The target was bacterial ribose 5-phosphate isomerase B.

Target sequence: MSIVYIASDHAGFHLKDFLAEYLVGKGHEVHDLGPASDAGCDYPDSARLVTDALLQREDALGILICGTGIGMSMAANRVHGIRAALATCEFHARACRAHNNANILCLGERVTGQGLAADLADIFLSTPFEGGRHLRRVQKFD

Starting minibinder sequence: QSPTFSEILAAIDELKELLADSGDDEKEYEIEGDEIKVRLIRRRKNGKVVYLIRVDAAAYASQ

Predicted structure:
């Protein structure tokens, strides 16, 4: 069980809504920070909601969804203490946690279907950071 | 004058207390703040209580 903060822009709304329900069904505590509809909202605003939440909850993880996931990754990574990873495959989702201590998973609704997105989220949330030599490297840019 | 994230967390804590008194397996609450509505949905999964928290994105859609 993890505490998950999830948000999207308008282009990622449906994938966000699907994942929020999916992850609650898997036994996670899910905070859907919006939007509540696919009416216009800007990805940097949604990214700030999740990054603010994570800076106050050291044991939580985040998921940010836009059309491609790229904008979310760029916006979130401007925030000190945030390590956001764009993932398009299972290896990305595992490695960003295990090796890079990512605390936000970024997804693109135009890139990743619901089935794969659920698998990536499950891998991301269940993979511990390995520490050791990886911690030393992460600390160089943290 | 947007609410701070601390105000959102306080609203969630209050909703959790209200749900704890209910006795239902699932319950959906909706409360209105200044610019933000927060809904807390309590569910049971394999004998454990889990929460889905939804923030009313209409208040954020214009920001």
């Amino acid at each position: 069980m993890s505490i998950v903060y999830i948000a999207s822009d308008h282009a990622g709304f449906h994938l966000k809504d699907f994942l929020a329900e999916y992850l609650v069904g898997k036994g996670h505590e899910v905070h859907d920070l919006g939007p509540a509809s696919d009416a216009g909202c800007d990805y940097p605003d949604s990214a700030r909601l999740v990054t603010d939440a994570l800076l106050q909850r050291e044991d939580a993880l985040g998921i940010l969804i836009c059309g491609t996931g790229i904008g979310m990754s760029m916006a979130a990574n401007r925030v000190h203490g945030i390590r956001a990873a764009l993932a398009t495959c299972e290896f990305h989702a595992r490695a960003c946690r295990a090796h890079n201590n990512a605390n936000i998973l970024c997804l693109g609704e135009r890139v990743t279907g619901q089935g794969l997105a659920a698998d990536l989220a499950d891998i991301f949330l269940s993979t511990p950071f390995e520490g050791g030599r990886h911690l030393r490297r992460v600390q160089k840019f943290d | 004058q947007s609410p701070t994230f601390s105000e959102i967390l306080a609203a969630i804590d209050e909703l959790k207390e209200l749900l704890a008194d209910s006795g239902d397996d699932e319950k959906e609450y909706e409360i209105e703040g200044d610019e933000i509505k927060v809904r807390l949905i309590r569910r049971r999964k394999n004998g454990k209580v889990v929460y889905l928290i939804r923030v009313d994105a209409a208040a954020y859609a214009s920001q």

All structures and effects on binding were computed, and none was measured by experiment.

## Candidate 1

When the binder carried I12S, R54K and A57R, its predicted affinity held roughly steady, and the starting design remained the incumbent. On binder strand 3, R54 had formed salt bridges with target D17, E21 and D32; lysine kept only the D17 bridge but avoided the like charge of target K16. The arginine at position 57 gave up alanine's contact with target P35, reached L49, and hydrogen-bonded to S46 and the backbone of L33 and G34. Binder position 12, in helix 1, only grazed target H31 in either form, while binder I53 and Y60 lost their packing on target E29 and L49, respectively. Gains and losses may have cancelled.

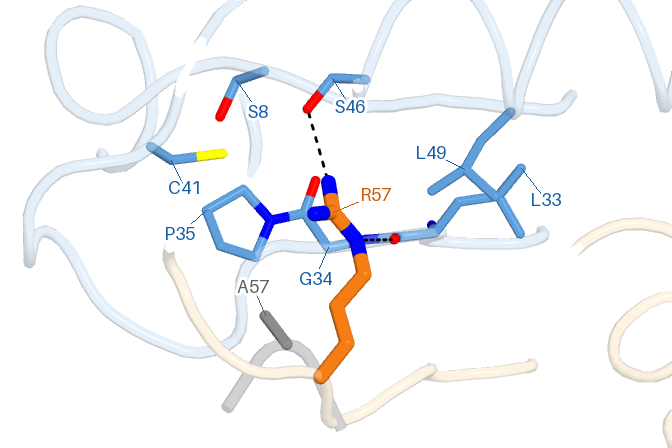
A57R, with the old side chain in gray, the new one in orange, and target residues including L33, G34, S46 and L49 in blue. Dashes in these pictures mark polar contacts in a single prediction; only those that persist from model to model count as bonds in the text.

## Candidate 2

Relative to the incumbent, Y51D and L52Y made the design a poorer predicted binder. On strand 3, Y51 had rested against target E29 and paired its backbone with V30, while L52 had covered target V24 and V30. The variant could not be placed reliably on the target. An aspartate beside the acidic E29 might be repelled, and tyrosine might crowd the valines, but the two effects were not separated.

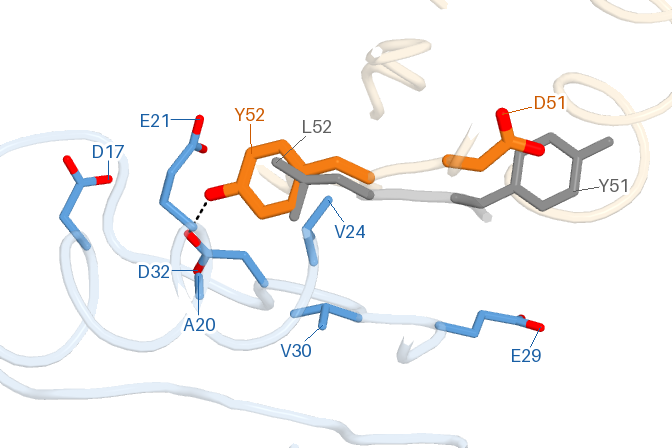
Y51D and L52Y beside target V24, E29 and V30.

## Candidate 3

Following Y51L and R54N, the complex showed impaired binding in the model. The substitutions removed the aromatic ring lying on target E29 and the positive charge facing target D17, E21 and D32. No dependable structure emerged, although a short, neutral asparagine could not have preserved those salt bridges.

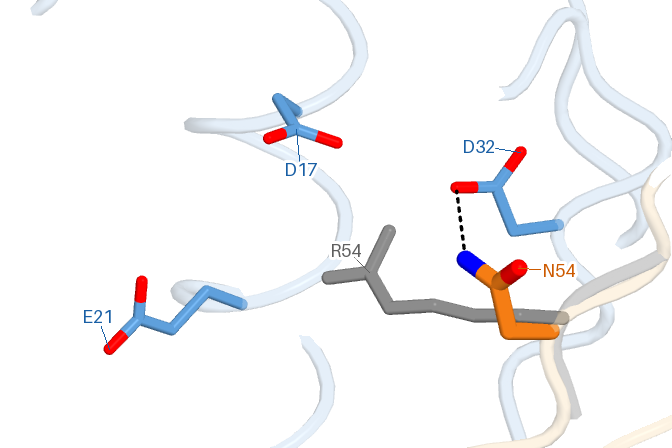
R54N with target D17, E21 and D32.

## Candidate 4

Carrying I53M and D56E, the binder was predicted to bind worse than the incumbent. Binder I53 had sat midway along the paired stretch of strand 3, with backbone hydrogen bonds to target V30 and D32 and side-chain packing on E29 and H31. Binder D56 had only brushed target A36. Replacing a β-branched residue with flexible methionine may have loosened the strand, but the new contacts were too uncertain to confirm this.

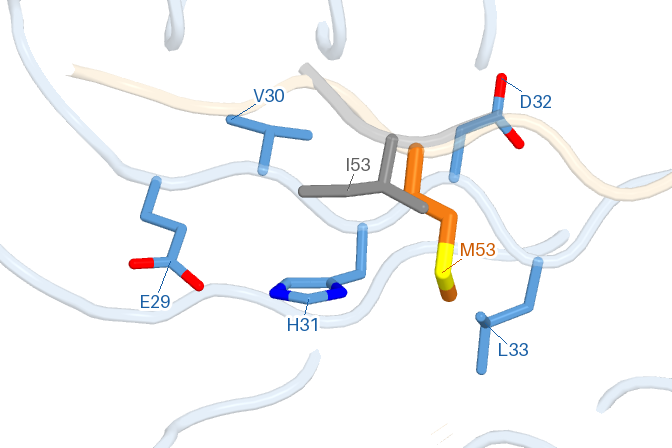
I53M alongside target residues E29 to L33.

## Candidate 5

Our calculations indicated that R43K with R54N disfavored complex formation. Both arginines, on binder strands 2 and 3, had paired with target E21, and R54 also with target D17 and D32. The variant's binding mode was unresolved. Weaker pairing with this acidic patch was a plausible cause, as in candidate 3, though R54N was not tested alone.

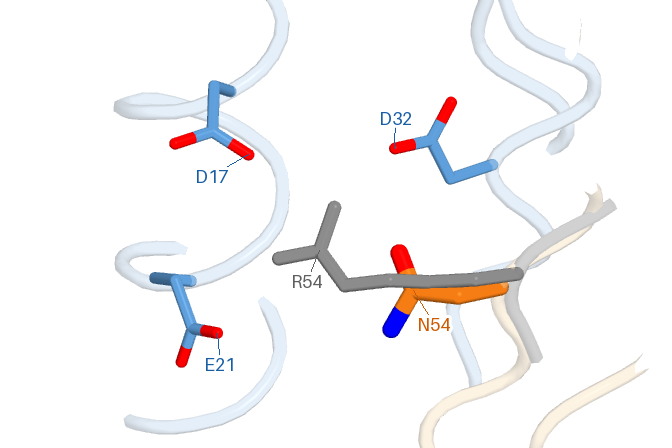
R54N near target D17, E21 and D32, with the variant superimposed on the earlier design's pose.

## Candidate 6

With F5V, K16Y and D56S in the binder, computed affinity fell. In helix 1, F5 had packed against target Y5 and A53, and K16 had formed a salt bridge with target E29; binder D56 had made little contact. The model gave no trustworthy arrangement of the complex. Valine's shorter reach and the loss of lysine's charge could each have weakened the helix's hold.

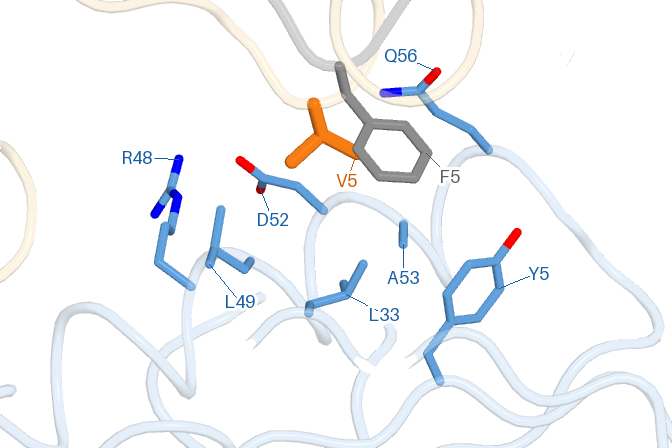
F5V among target Y5, L49, D52 and A53.

## Candidate 7

Compared with the incumbent, K45R and L52D yielded a poorer binder in the calculations. K45, on binder strand 2, had lain against target G25 and hydrogen-bonded to its backbone, while binder L52 had contacted target V24 and V30. The new contacts could not be assigned, but placing a carboxylate against two valines would probably carry a desolvation cost.

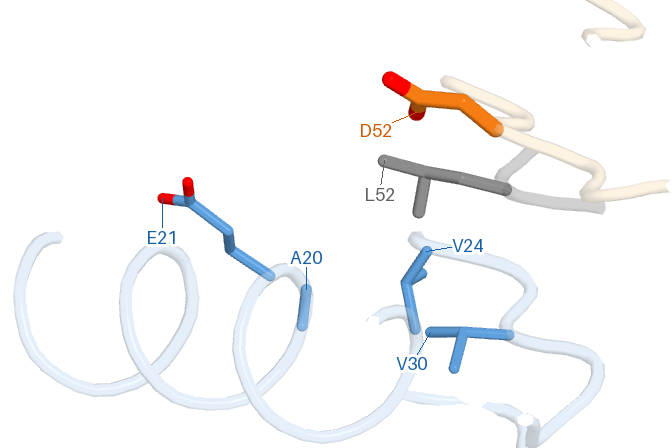
L52D facing target A20, E21, V24 and V30.

## Candidate 8

After Y51L and R54M, the modelled complex showed impaired binding and no well-defined geometry. Methionine retained much of arginine's length but offered no charge to target D17, E21 or D32. Because this candidate shared Y51L with candidate 3, loss of the tyrosine over target E29 could equally have explained both results.

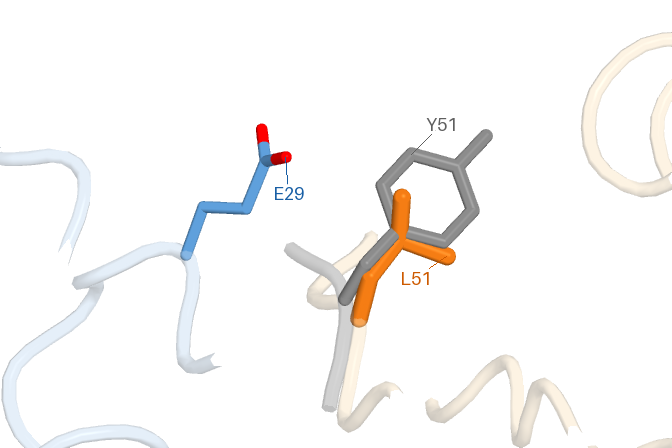
Y51L next to target E29.

## Candidate 9

Carrying F5M, L9M and G33T, the binder was predicted to bind far better than the incumbent, and all three substitutions were carried forward. In helix 1, F5 had contacted target Y5 and A53, whereas M5 lay against target L49, D52 and A53. Binder L9 had scarcely reached target Y5 and Q56, whereas M9 packed on A53, Q56 and R57. Binder position 33, on strand 1, made no persistent contact in either form, and binder I53 lost its contact with target E29. The flexible, unbranched methionines probably fitted the target helix more closely, although no single substitution could be credited.

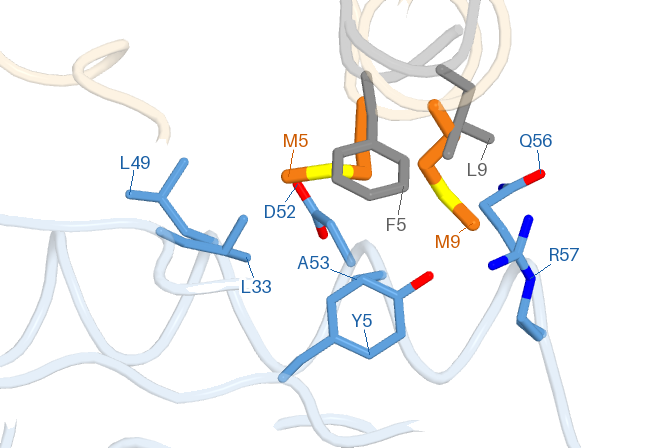
F5M and L9M with target Y5, L49, D52, A53, Q56 and R57.

## Candidate 10

Our calculations indicated that M9D with S62A strongly disfavored complex formation. Aspartate gave up methionine's packing on target A53, Q56 and R57 and only skimmed Y5, Q56 and R57. Binder M5 also lost target L49, and binder D13 lost its salt bridge with target R57, although binder I53 regained target E29. Loop position 62 had no lasting contact before or after, which pointed to the short, charged residue at position 9 as the likelier cause.

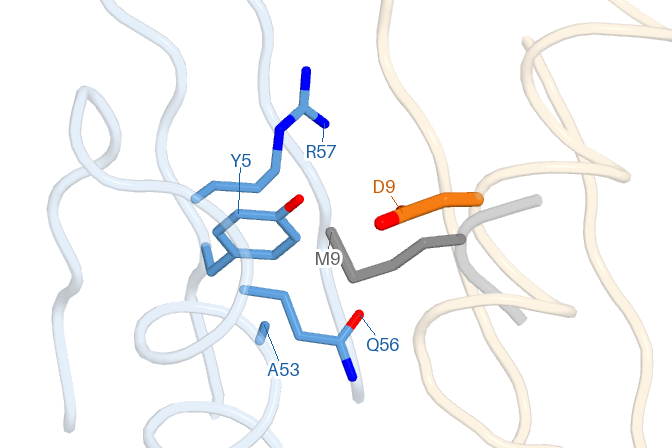
M9D opposite target Y5, A53, Q56 and R57.

## Candidate 11

When the binder carried D56N and Q63D, its predicted affinity rose, and this candidate became the incumbent. Binder position 56 packed on target A36 as either aspartate or asparagine. At the binder's C terminus, Q63 had made no stable contact, whereas D63 hydrogen-bonded to target Q56. That bond may have helped, as may removing a negative charge from a strand that faced several acidic target residues.

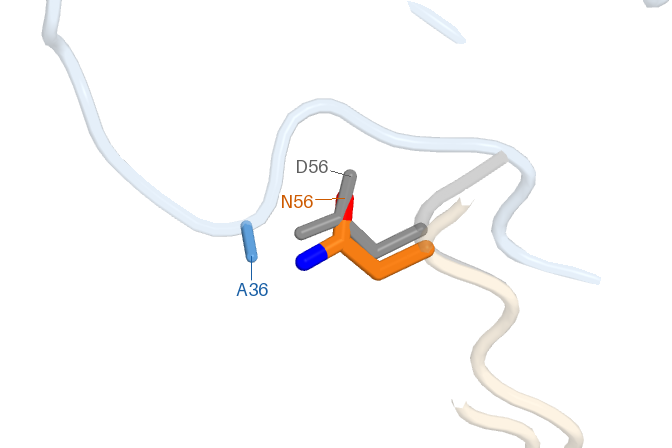
D56N beside target A36.

## Candidate 12

Relative to the incumbent, L52S and S62P made the design a better predicted binder, and both were retained. Serine kept leucine's contact with target V24 but not V30, and proline gave up a hydrogen bond from binder S62 to target R48. The salt bridge from binder R43 to target E21 and the contact of binder V50 with target V24 also disappeared. Binder R54 no longer lay near target K16, which may have eased repulsion, but the contacts otherwise did not explain the gain.

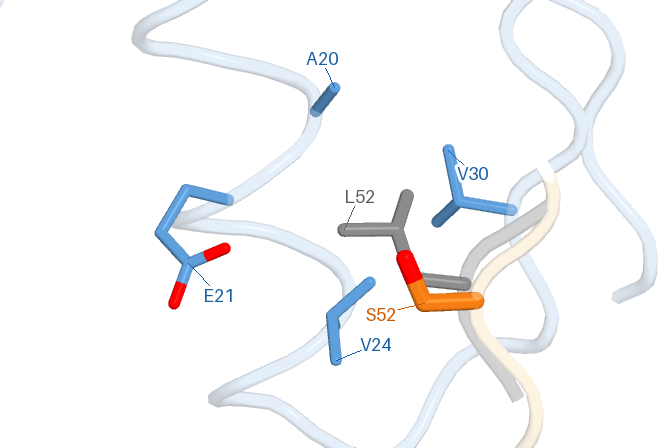
L52S with target A20, E21, V24 and V30.

## Candidate 13

Following I12V and V50S, the complex showed weaker predicted binding. Binder I12 had packed on target H31, which the smaller valine hardly reached. Position 50, on strand 3, stayed against target G27 as serine. Binder Y60 gained a hydrogen bond to target D52, and binder D63 no longer sat near that like charge. These apparently favorable changes may have been outweighed by the lost packing on H31.

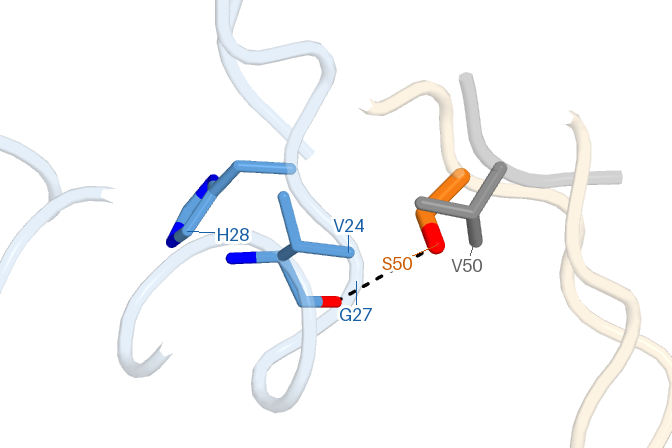
V50S near target V24, G27 and H28.

## Candidate 14

Carrying I12V, V50S and S52L, the binder was computed to bind far worse than the incumbent. V12 again made only marginal contact with target H31. S50 stayed on target G27 and hydrogen-bonded to the V24 backbone, while L52 recovered target V30. Binder R43 and R54 regained salt bridges with target E21, and binder D63 left the vicinity of target D52, but R54 again approached target K16. Only S52L distinguished this candidate from the previous one, so leucine appeared harmful in this background despite the added contacts, possibly through that repulsion.

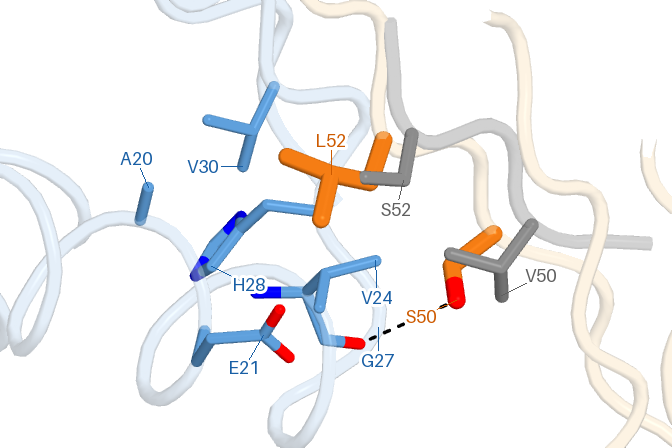
S52L and V50S with target E21, V24, G27 and V30.

## Candidate 15

Our calculations indicated that K48R, V50S and S52L together were about neutral toward complex formation, and the incumbent was kept. On strand 3, K48 had lacked a consistent contact, and arginine only grazed target G27. S50 and L52 made the same contacts as in candidate 14, and both salt bridges to target E21 returned, this time without binder R54 nearing target K16. S50 and L52 were thus tolerable here. The contrast with candidate 14 suggested that I12 mattered, although K48R might also have compensated.

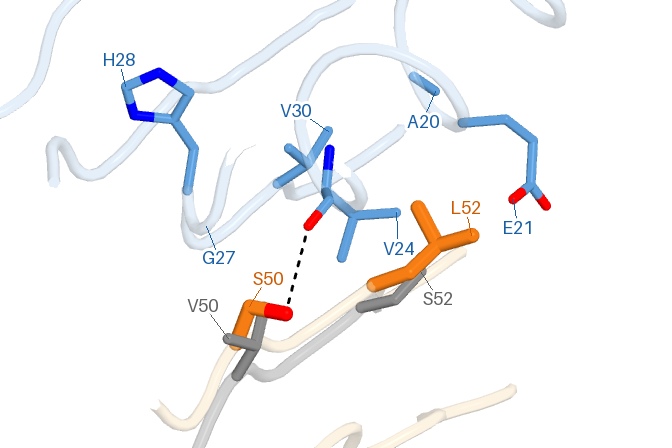
V50S and S52L beside target E21, V24, G27 and V30.

## Candidate 16

With V50K and V55A in the binder, predicted affinity fell sharply. Binder V50 had rested on target G27, while V55 had packed on target L33 and paired its backbone with D32. No reliable complex was obtained. Valine favors β structure, so replacing it at both ends of the paired segment may have destabilized the strand as well as reducing its packing.

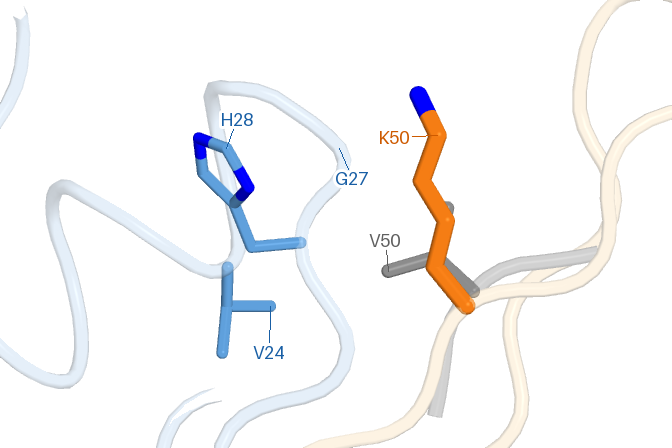
V50K with target V24, G27 and H28.

## Candidate 17

Against the incumbent, S6Q and V50T made the design a far poorer predicted binder. In helix 1, S6 had hydrogen-bonded to target Q56, which the longer glutamine touched only lightly, and binder D63 lost its bond to Q56 as well. Threonine preserved valine's contact with target G27. New interactions of binder I53, R54 and Y60 with target E29, D32 and D52, respectively, did not compensate. Disrupted bonding around Q56 seemed the likelier cause, though V50T could not be excluded.

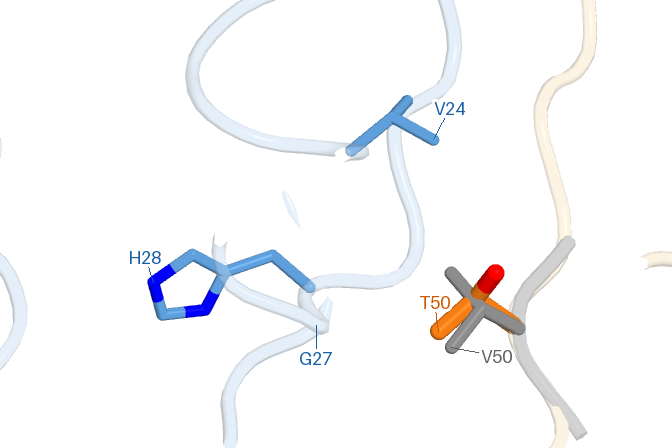
V50T next to target V24, G27 and H28.

## Final design and target preferences

The best design overall was candidate 12, which carried F5M, L9M, G33T, L52S, D56N, S62P and Q63D. It was predicted to bind far better than the starting design, and its interface was modelled with confidence.

Final sequence: QSPTMSEIMAAIDELKELLADSGDDEKEYEIETDEIKVRLIRRRKNGKVVYSIRVNAAAYAPD

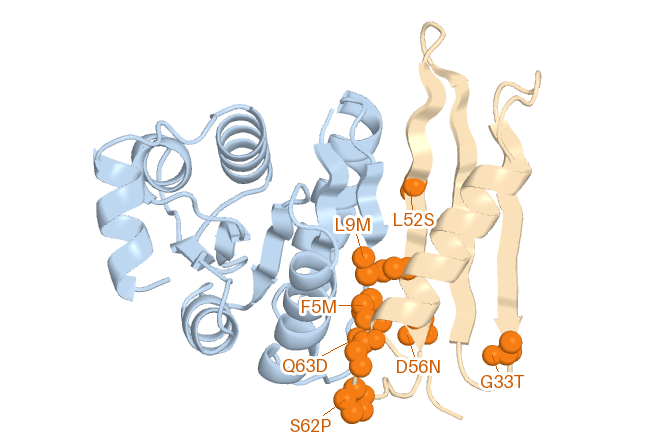
The whole final complex, with the target in pale blue, the binder in pale orange, and side chains that differ from the start as orange spheres.

The predictions favored a binder that paired a strand with the target's sheet and packed a helix alongside it. Binder Y51, I53 and V55 supplied the backbone hydrogen bonds to target V30 and D32, with an aromatic ring over target E29 and β-branched hydrophobic side chains on H31 and L33. Binder V50 covered target G27, a small serine at position 52 sufficed against target V24, and R54 offered a positive charge to target D17.

On helix 1, the predictions favored flexible, nonpolar methionines at positions 5 and 9 against the target surface from L49 to R57, and isoleucine at position 12 against target H31. Binder D13 and K16 complemented the charges of target R57 and E29. Short polar side chains at binder positions 6 and 63 hydrogen-bonded to target Q56, and binder Y60 packed on target L49.

The predictions disfavored candidates with aspartate at binder positions 9, 51 or 52, an uncharged residue at 54, glutamine at 6, valine at 5 or 12, or loss of the β-branched residues at 53 and 55. Each of these was tested alongside other substitutions, so the individual preferences remained inferences.